# Design review: a minibinder for a bacterial AhpD family protein

The binder covered a mostly helical surface on a bacterial alkylhydroperoxidase AhpD family core domain-containing protein. Nonpolar side chains filled much of this surface, which also included several basic residues and a short loop.

Target sequence: MLGIIRLVSRQPVVDAVKLAFYRPEFYGGGALTNEAMRGPSAWSIGERELMAAYVSKVNQCPFCVAAHTATSNICYDDATAAATLADLETAPIAEPLRATLRLLGKLTREHSVDADDVRAVLTAGVTPERVKDALAVSLVFNITDRLANAFDFEVAGPAAMQAGARHLVKRGYA

The 77-residue binder met it with an N-terminal loop and two helices.

Starting sequence: MKKEYISFQEEFAEDYLEELEALAEEFLNNDGGTSPEDFKEKAEKLFRSYFELYDERVDKFLEEVLKEDEDEDEDED

Structure prediction before any mutation:
Amino acid sequence: MLGIIRLVSRQPVVDAVKLAFYRPEFYGGGALTNEAMRGPSAWSIGERELMAAYVSKVNQCPFCVAAHTATSNICYDDATAAATLADLETAPIAEPLRATLRLLGKLTREHSVDADDVRAVLTAGVTPERVKDALAVSLVFNITDRLANAFDFEVAGPAAMQAGARHLVKRGYA
Amino acid sequence: MKKEYISFQEEFAEDYLEELEALAEEFLNNDGGTSPEDFKEKAEKLFRSYFELYDERVDKFLEEVLKEDEDEDEDED
Repeated sequence: MLGIIRLVSRQPVVDAVKLAFYRPEFYGGGALTNEAMRGPSAWSIGERELMAAYVSKVNQCPFCVAAHTATSNICYDDATAAATLADLETAPIAEPLRATLRLLGKLTREHSVDADDVRAVLTAGVTPERVKDALAVSLVFNITDRLANAFDFEVAGPAAMQAGARHLVKRGYA
Repeated sequence: MKKEYISFQEEFAEDYLEELEALAEEFLNNDGGTSPEDFKEKAEKLFRSYFELYDERVDKFLEEVLKEDEDEDEDED
């Protein structure tokens, strides 16, 4: 009740409501988002958090970039998310992940990918099942990023963002 | 020319956002008092319907990509 009202009012309680944004149950998608981000997959939790951060950058959602960069730093590697967001093609990540992020970026920018785009990812060693898993991450964050931007979420201070990231690591999205 | 038919479109996510925003406006402006629990339930149903449609379309898209690769390899002899 209280968090929903404050979400659209943009009042000082916004940071507490923005932590609720990590809890997609506010949008009614918590179980589905949790399946994409925490369910069984050959992609690690950290790799999927990096996918979320990257899609969020492409959608120009600074709140979600900050949130999932912080979570990826815990789950994956301290500096890798920032390097990846700065320049995908020089980032210190494996080629399967790089090719997958390239696919997700195109889908996010253009709302469409074709067989040649997927073939490039398969050639990099990504199985069709891993492509499907990555596309599920893309779905939940293409929706989430647009909602965060529509409600004009503000980036919280570093301590609040870190606390939210630790919550996501420990509890997931459910 | 057939390779151009195999694509995956994600534009229907914009319809989801419009529906969710309308639901949120109803919640905020409704003098009848839509509860947070009622809003969450309606939003979850909406998100689930879009997720299931997306998942089905991804499955079909990937199946067609893999099928196209097999056909092209056989034809390239």

All structures here were predicted, and every judgment about binding was computed from their interfaces rather than measured. Each mutant of the binder was made from, and compared with, the baseline, meaning the best design up to that point.

## The N-terminus and the two helices

Met1→Arg was predicted to improve binding and became the baseline. Neither residue made steady contact with the target, so direct contacts did not explain the gain. Elsewhere, binder Gln9 gained a hydrogen bond to target Ser138 and replaced binder Phe8 against target Leu107, while binder Ile6 reached target Leu135.

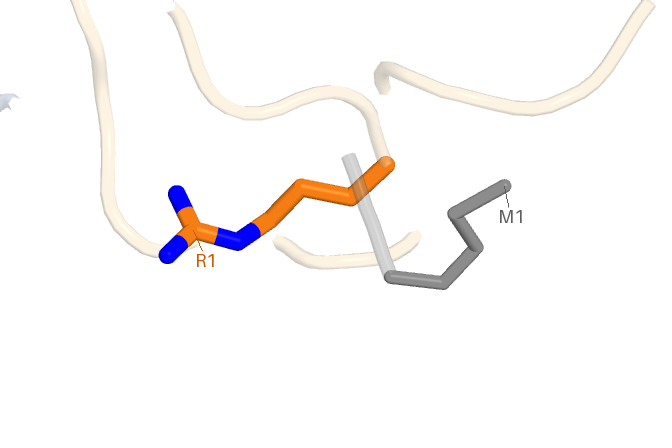
Met1→Arg with the old binder overlaid on the new pose, the old side chain gray and the new one orange; target residues, blue in other close-ups, are too distant to appear. In every panel, a dashed line is a polar contact in that particular model; only those that persist from model to model count as bonds in the text.

With Tyr16→Glu and Leu62→Val, predicted binding was weaker. In the first helix, Tyr16 had hydrogen-bonded to the backbone of target Tyr27 and rested against target Ile143; glutamate did neither. In the second, the shorter valine exchanged target Val131 for Pro128. The pose shifted, and either mutation could have been responsible.

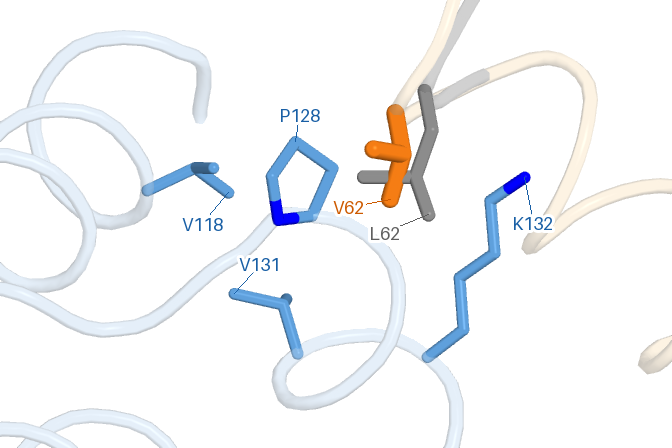
Leu62→Val beside target Val118, Pro128, Val131 and Lys132.

Glu21→Leu with Phe47→Arg was predicted to impair binding severely. Phe47 had lain across target Gly28, Gly29, Leu32 and Ile143. Arginine found hydrogen bonds to the target backbone but lost target Ile143, and its charge probably suited this nonpolar patch poorly. Binder position 21 also lost target Leu7, leaving the cause unresolved.

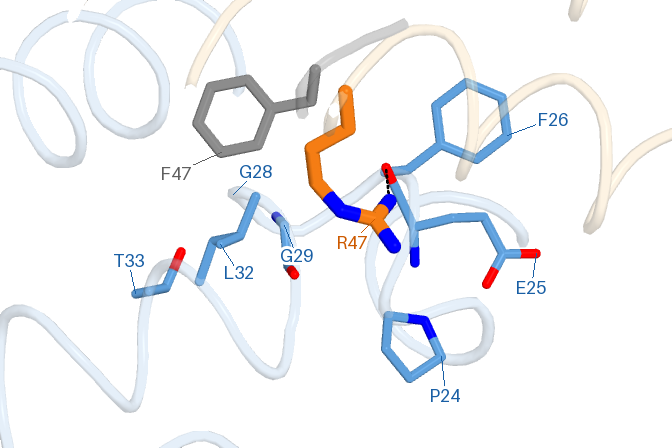
Phe47→Arg among target residues including Glu25, Gly28, Gly29 and Leu32.

Glu10→Arg and Leu17→Pro together made predicted binding far weaker. Binder position 10 lost its salt bridge to target Arg146 and its contact with target His111. Leu17 had covered target Ile143, Arg146 and Leu147, whereas proline only grazed Arg146 in a shifted pose. Charge repulsion and a proline-distorted helix were both plausible causes.

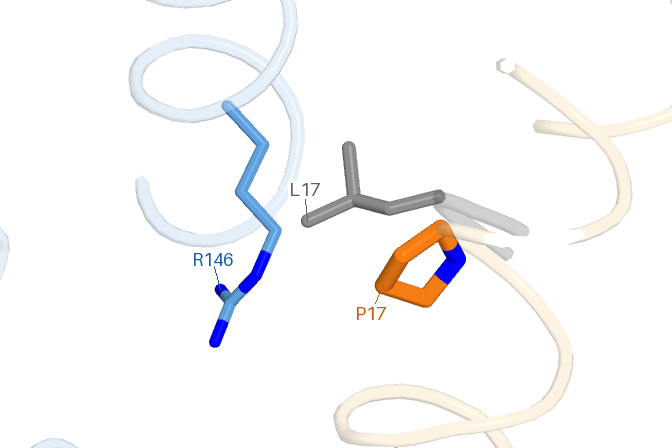
Leu17→Pro near target Arg146, with the old binder overlaid on the new pose.

On its own, Tyr54→Phe was predicted to impair binding. The ring stayed against target Leu135 and Leu139 and added Ala136, but without the hydroxyl it could not hydrogen-bond to the backbone of target Leu135. That bond apparently mattered more than the extra packing.

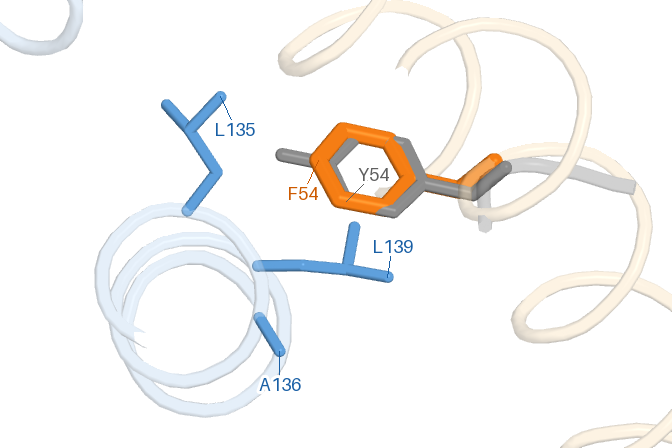
Tyr54→Phe against target Leu135, Ala136 and Leu139.

## The target loop and its neighboring helices

The mutant carrying Ile6→Tyr and Glu21→Met had weaker predicted binding. Ile6, in the binder's loop, had nestled against target Leu107, Val113 and Leu135 and paired its backbone with that of Val113. Tyrosine touched only target Ser112, suggesting a lost anchor, although methionine at binder position 21 also gave up target Leu7.

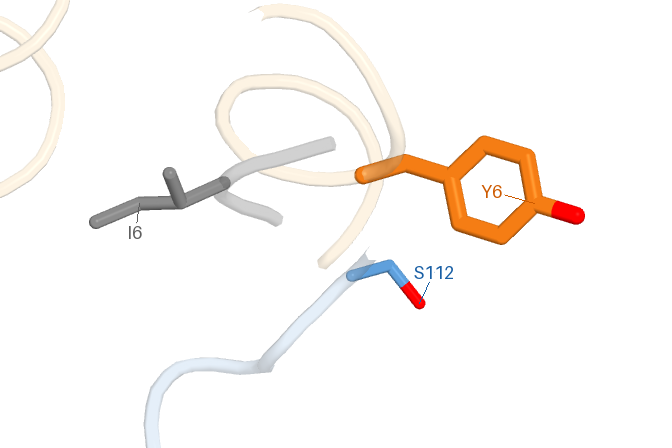
Ile6→Tyr near target Ser112, with the old binder overlaid on the new pose.

Phe61→Met left predicted binding about the same. Methionine kept the ring's contact with target Val118 but lost Asp114 and Ala115. New contacts from binder Tyr5 to target Val113 and Ala115 may have compensated. The baseline retained phenylalanine.

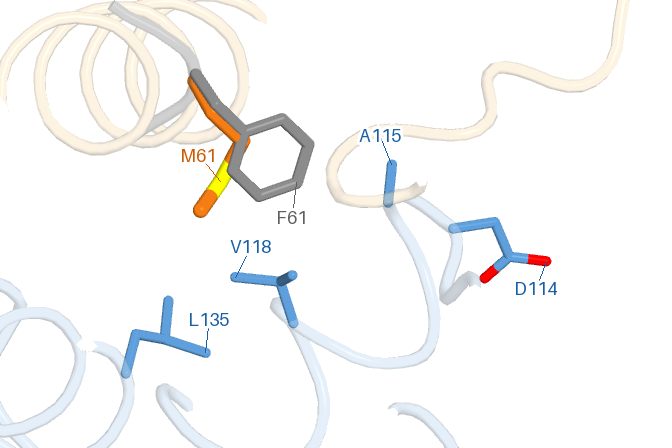
Phe61→Met beside target Asp114, Ala115, Val118 and Leu135.

Combining Gln9→Ile with Glu14→Pro was predicted to impair binding greatly. Gln9 had hydrogen-bonded to target Ser138 and the backbone of target Leu139. Isoleucine, with no polar side-chain atoms, sat against target His111 and Asn142 instead. Binder position 14 had no steady contact before or after, but proline may have disturbed the first helix.

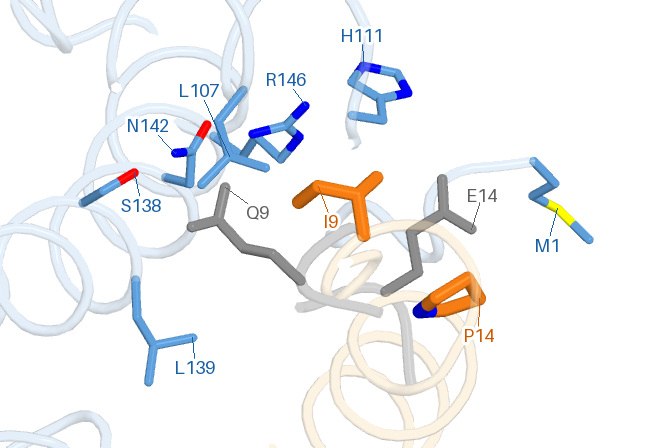
Gln9→Ile and Glu14→Pro with target residues including His111, Ser138, Leu139 and Asn142.

For Tyr16→Leu with Asp55→Trp, predicted binding was much weaker. Leucine still reached target Ile143 but lacked the hydrogen bond to target Tyr27. Tryptophan replaced a salt bridge to target Lys132 with packing against Lys132 and Ala136, and the pose moved. Nonpolar contact seemed a poor substitute for one or both polar links.

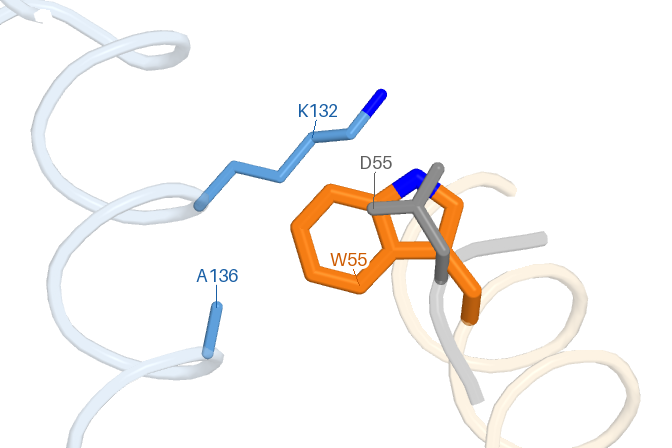
Asp55→Trp against target Lys132 and Ala136.

Two mutations in the binder's loop, Glu4→Ile and Ser7→Asn, were predicted to impair binding. Isoleucine preserved the backbone hydrogen bond to target Ala115 and added packing there, while asparagine met target Ser112 more fully than serine had. However, the pose shifted and binder Ile6 lost its packing with target Val113 and Leu135, perhaps outweighing those gains.

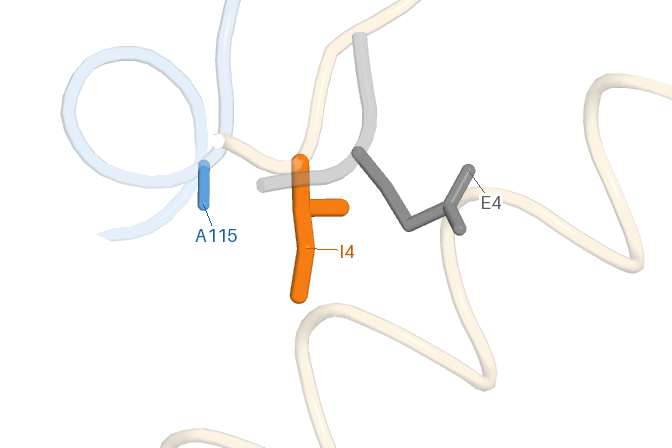
Glu4→Ile next to target Ala115.

Glu4→Asp plus Val65→Ala gave weaker predicted binding. Aspartate lost the backbone hydrogen bond to target Ala115, and alanine gave up valine's packing against that same residue, although its backbone bonded to target Arg119. A looser hold around target Ala115, from either mutation, was a likely explanation.

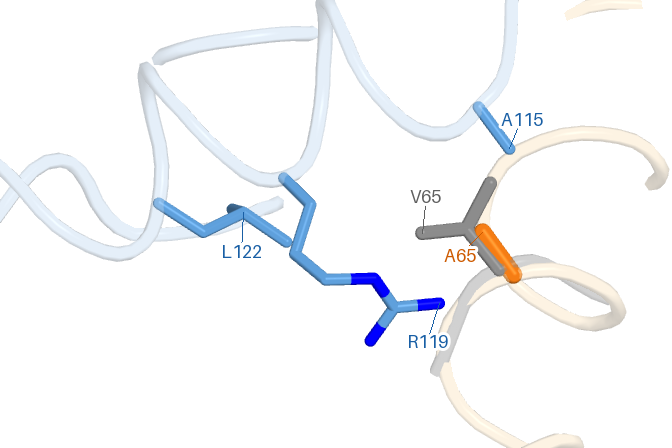
Val65→Ala near target Ala115, Arg119 and Leu122.

## Along the second helix and back to the loop

Glu25→Leu and Glu44→Arg were jointly predicted to impair binding. Binder position 25 had no steady target contact in either form, and position 44 stayed against target Gly28, so their contacts offered no explanation. Elsewhere, binder Leu17 lost target Ile143.

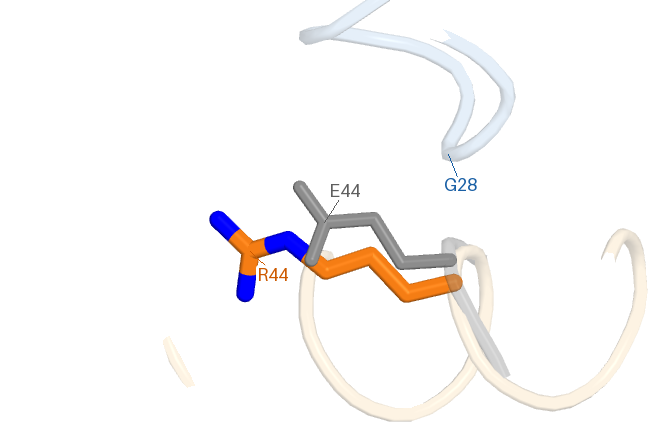
Glu44→Arg beside target Gly28.

After Asp59→Glu, predicted binding was essentially unchanged. The longer acid kept both the packing and the salt bridge with target Lys132, suggesting some tolerance for length. Aspartate remained in the baseline.

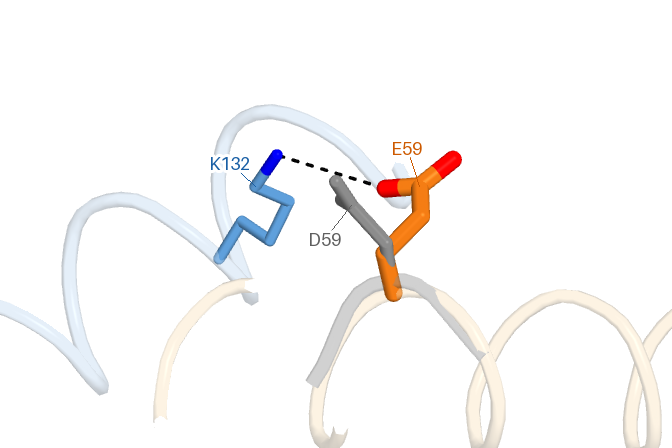
Asp59→Glu with target Lys132.

When Glu44→Arg was paired with Leu62→Phe, predicted binding was far weaker. Phenylalanine added target Val118 and Pro128 to leucine's contacts, but binder Asp55 lost its salt bridge to target Lys132, and the new arginine lost target Gly28. The ring may have crowded the site, though neither mutation was tested alone.

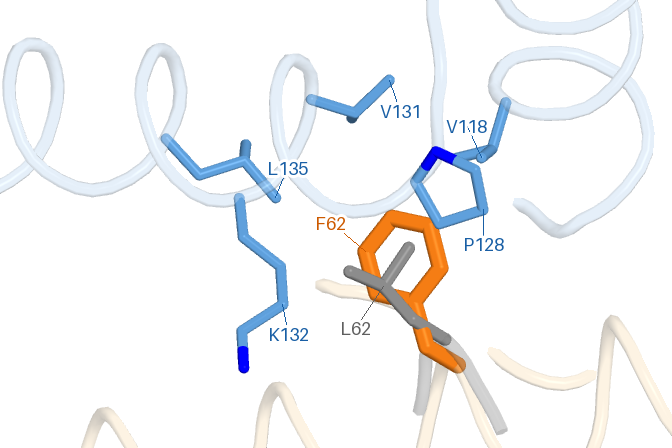
Leu62→Phe among target Val118, Pro128, Val131, Lys132 and Leu135.

Ile6→Phe with Val65→Ile was predicted to improve binding, and both entered the baseline. Phenylalanine lost target Leu135 but kept target Leu107, Val113 and the backbone pairing, which tyrosine had not, perhaps because a hydroxyl suited this nonpolar spot poorly. The larger isoleucine at binder position 65 extended from target Ala115 to Val118 and Arg119. Their contributions could not be separated.

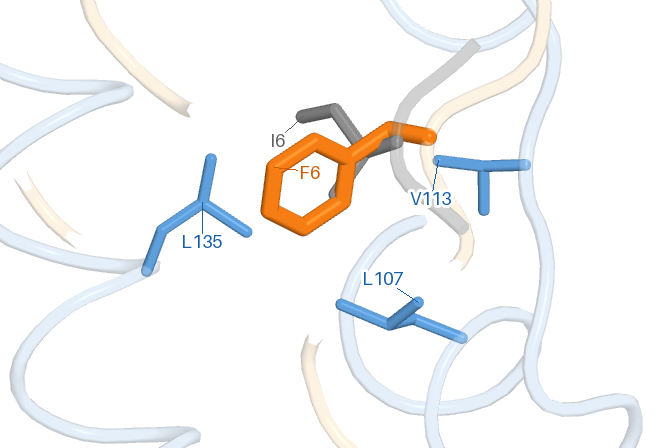
Ile6→Phe beside target Leu107, Val113 and Leu135.

## The whole interface

The best design carried Met1→Arg, Ile6→Phe and Val65→Ile, and its predicted binding was far stronger than the starting design's, with a confidently modelled interface.

Final sequence: RKKEYFSFQEEFAEDYLEELEALAEEFLNNDGGTSPEDFKEKAEKLFRSYFELYDERVDKFLEEILKEDEDEDEDED

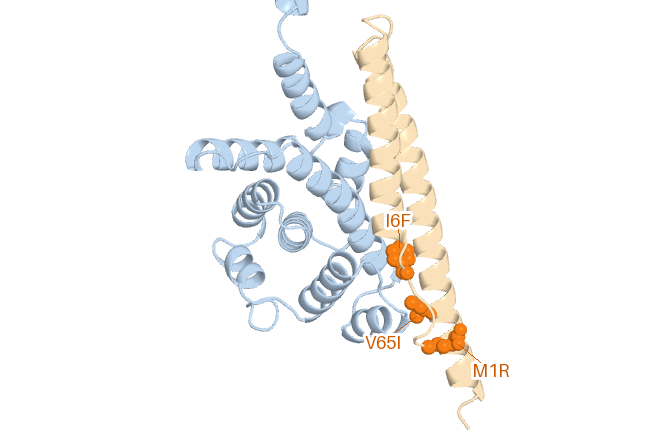
The final complex, with the target pale blue, the binder pale orange and the side chains changed from the start as orange spheres.

The predictions favored nonpolar packing from binder Phe6 at the target loop, Leu17 and Phe47 around target Ile143, and medium-sized aliphatic residues at binder positions 62 and 65. They also favored specific polar links: hydrogen bonds from binder Gln9, Tyr16 and Tyr54, an acid at binder position 10 for target Arg146, and acids at 55 and 59 for target Lys132. Among these, only the Tyr54 hydroxyl had its value isolated by a single mutation. Binder position 59 accepted either acid, and 61 accepted methionine.

The predictions disfavored mutants with proline in the first helix, a charge at binder position 47, or nonpolar replacements for those polar links, even where the new side chain found fresh contacts.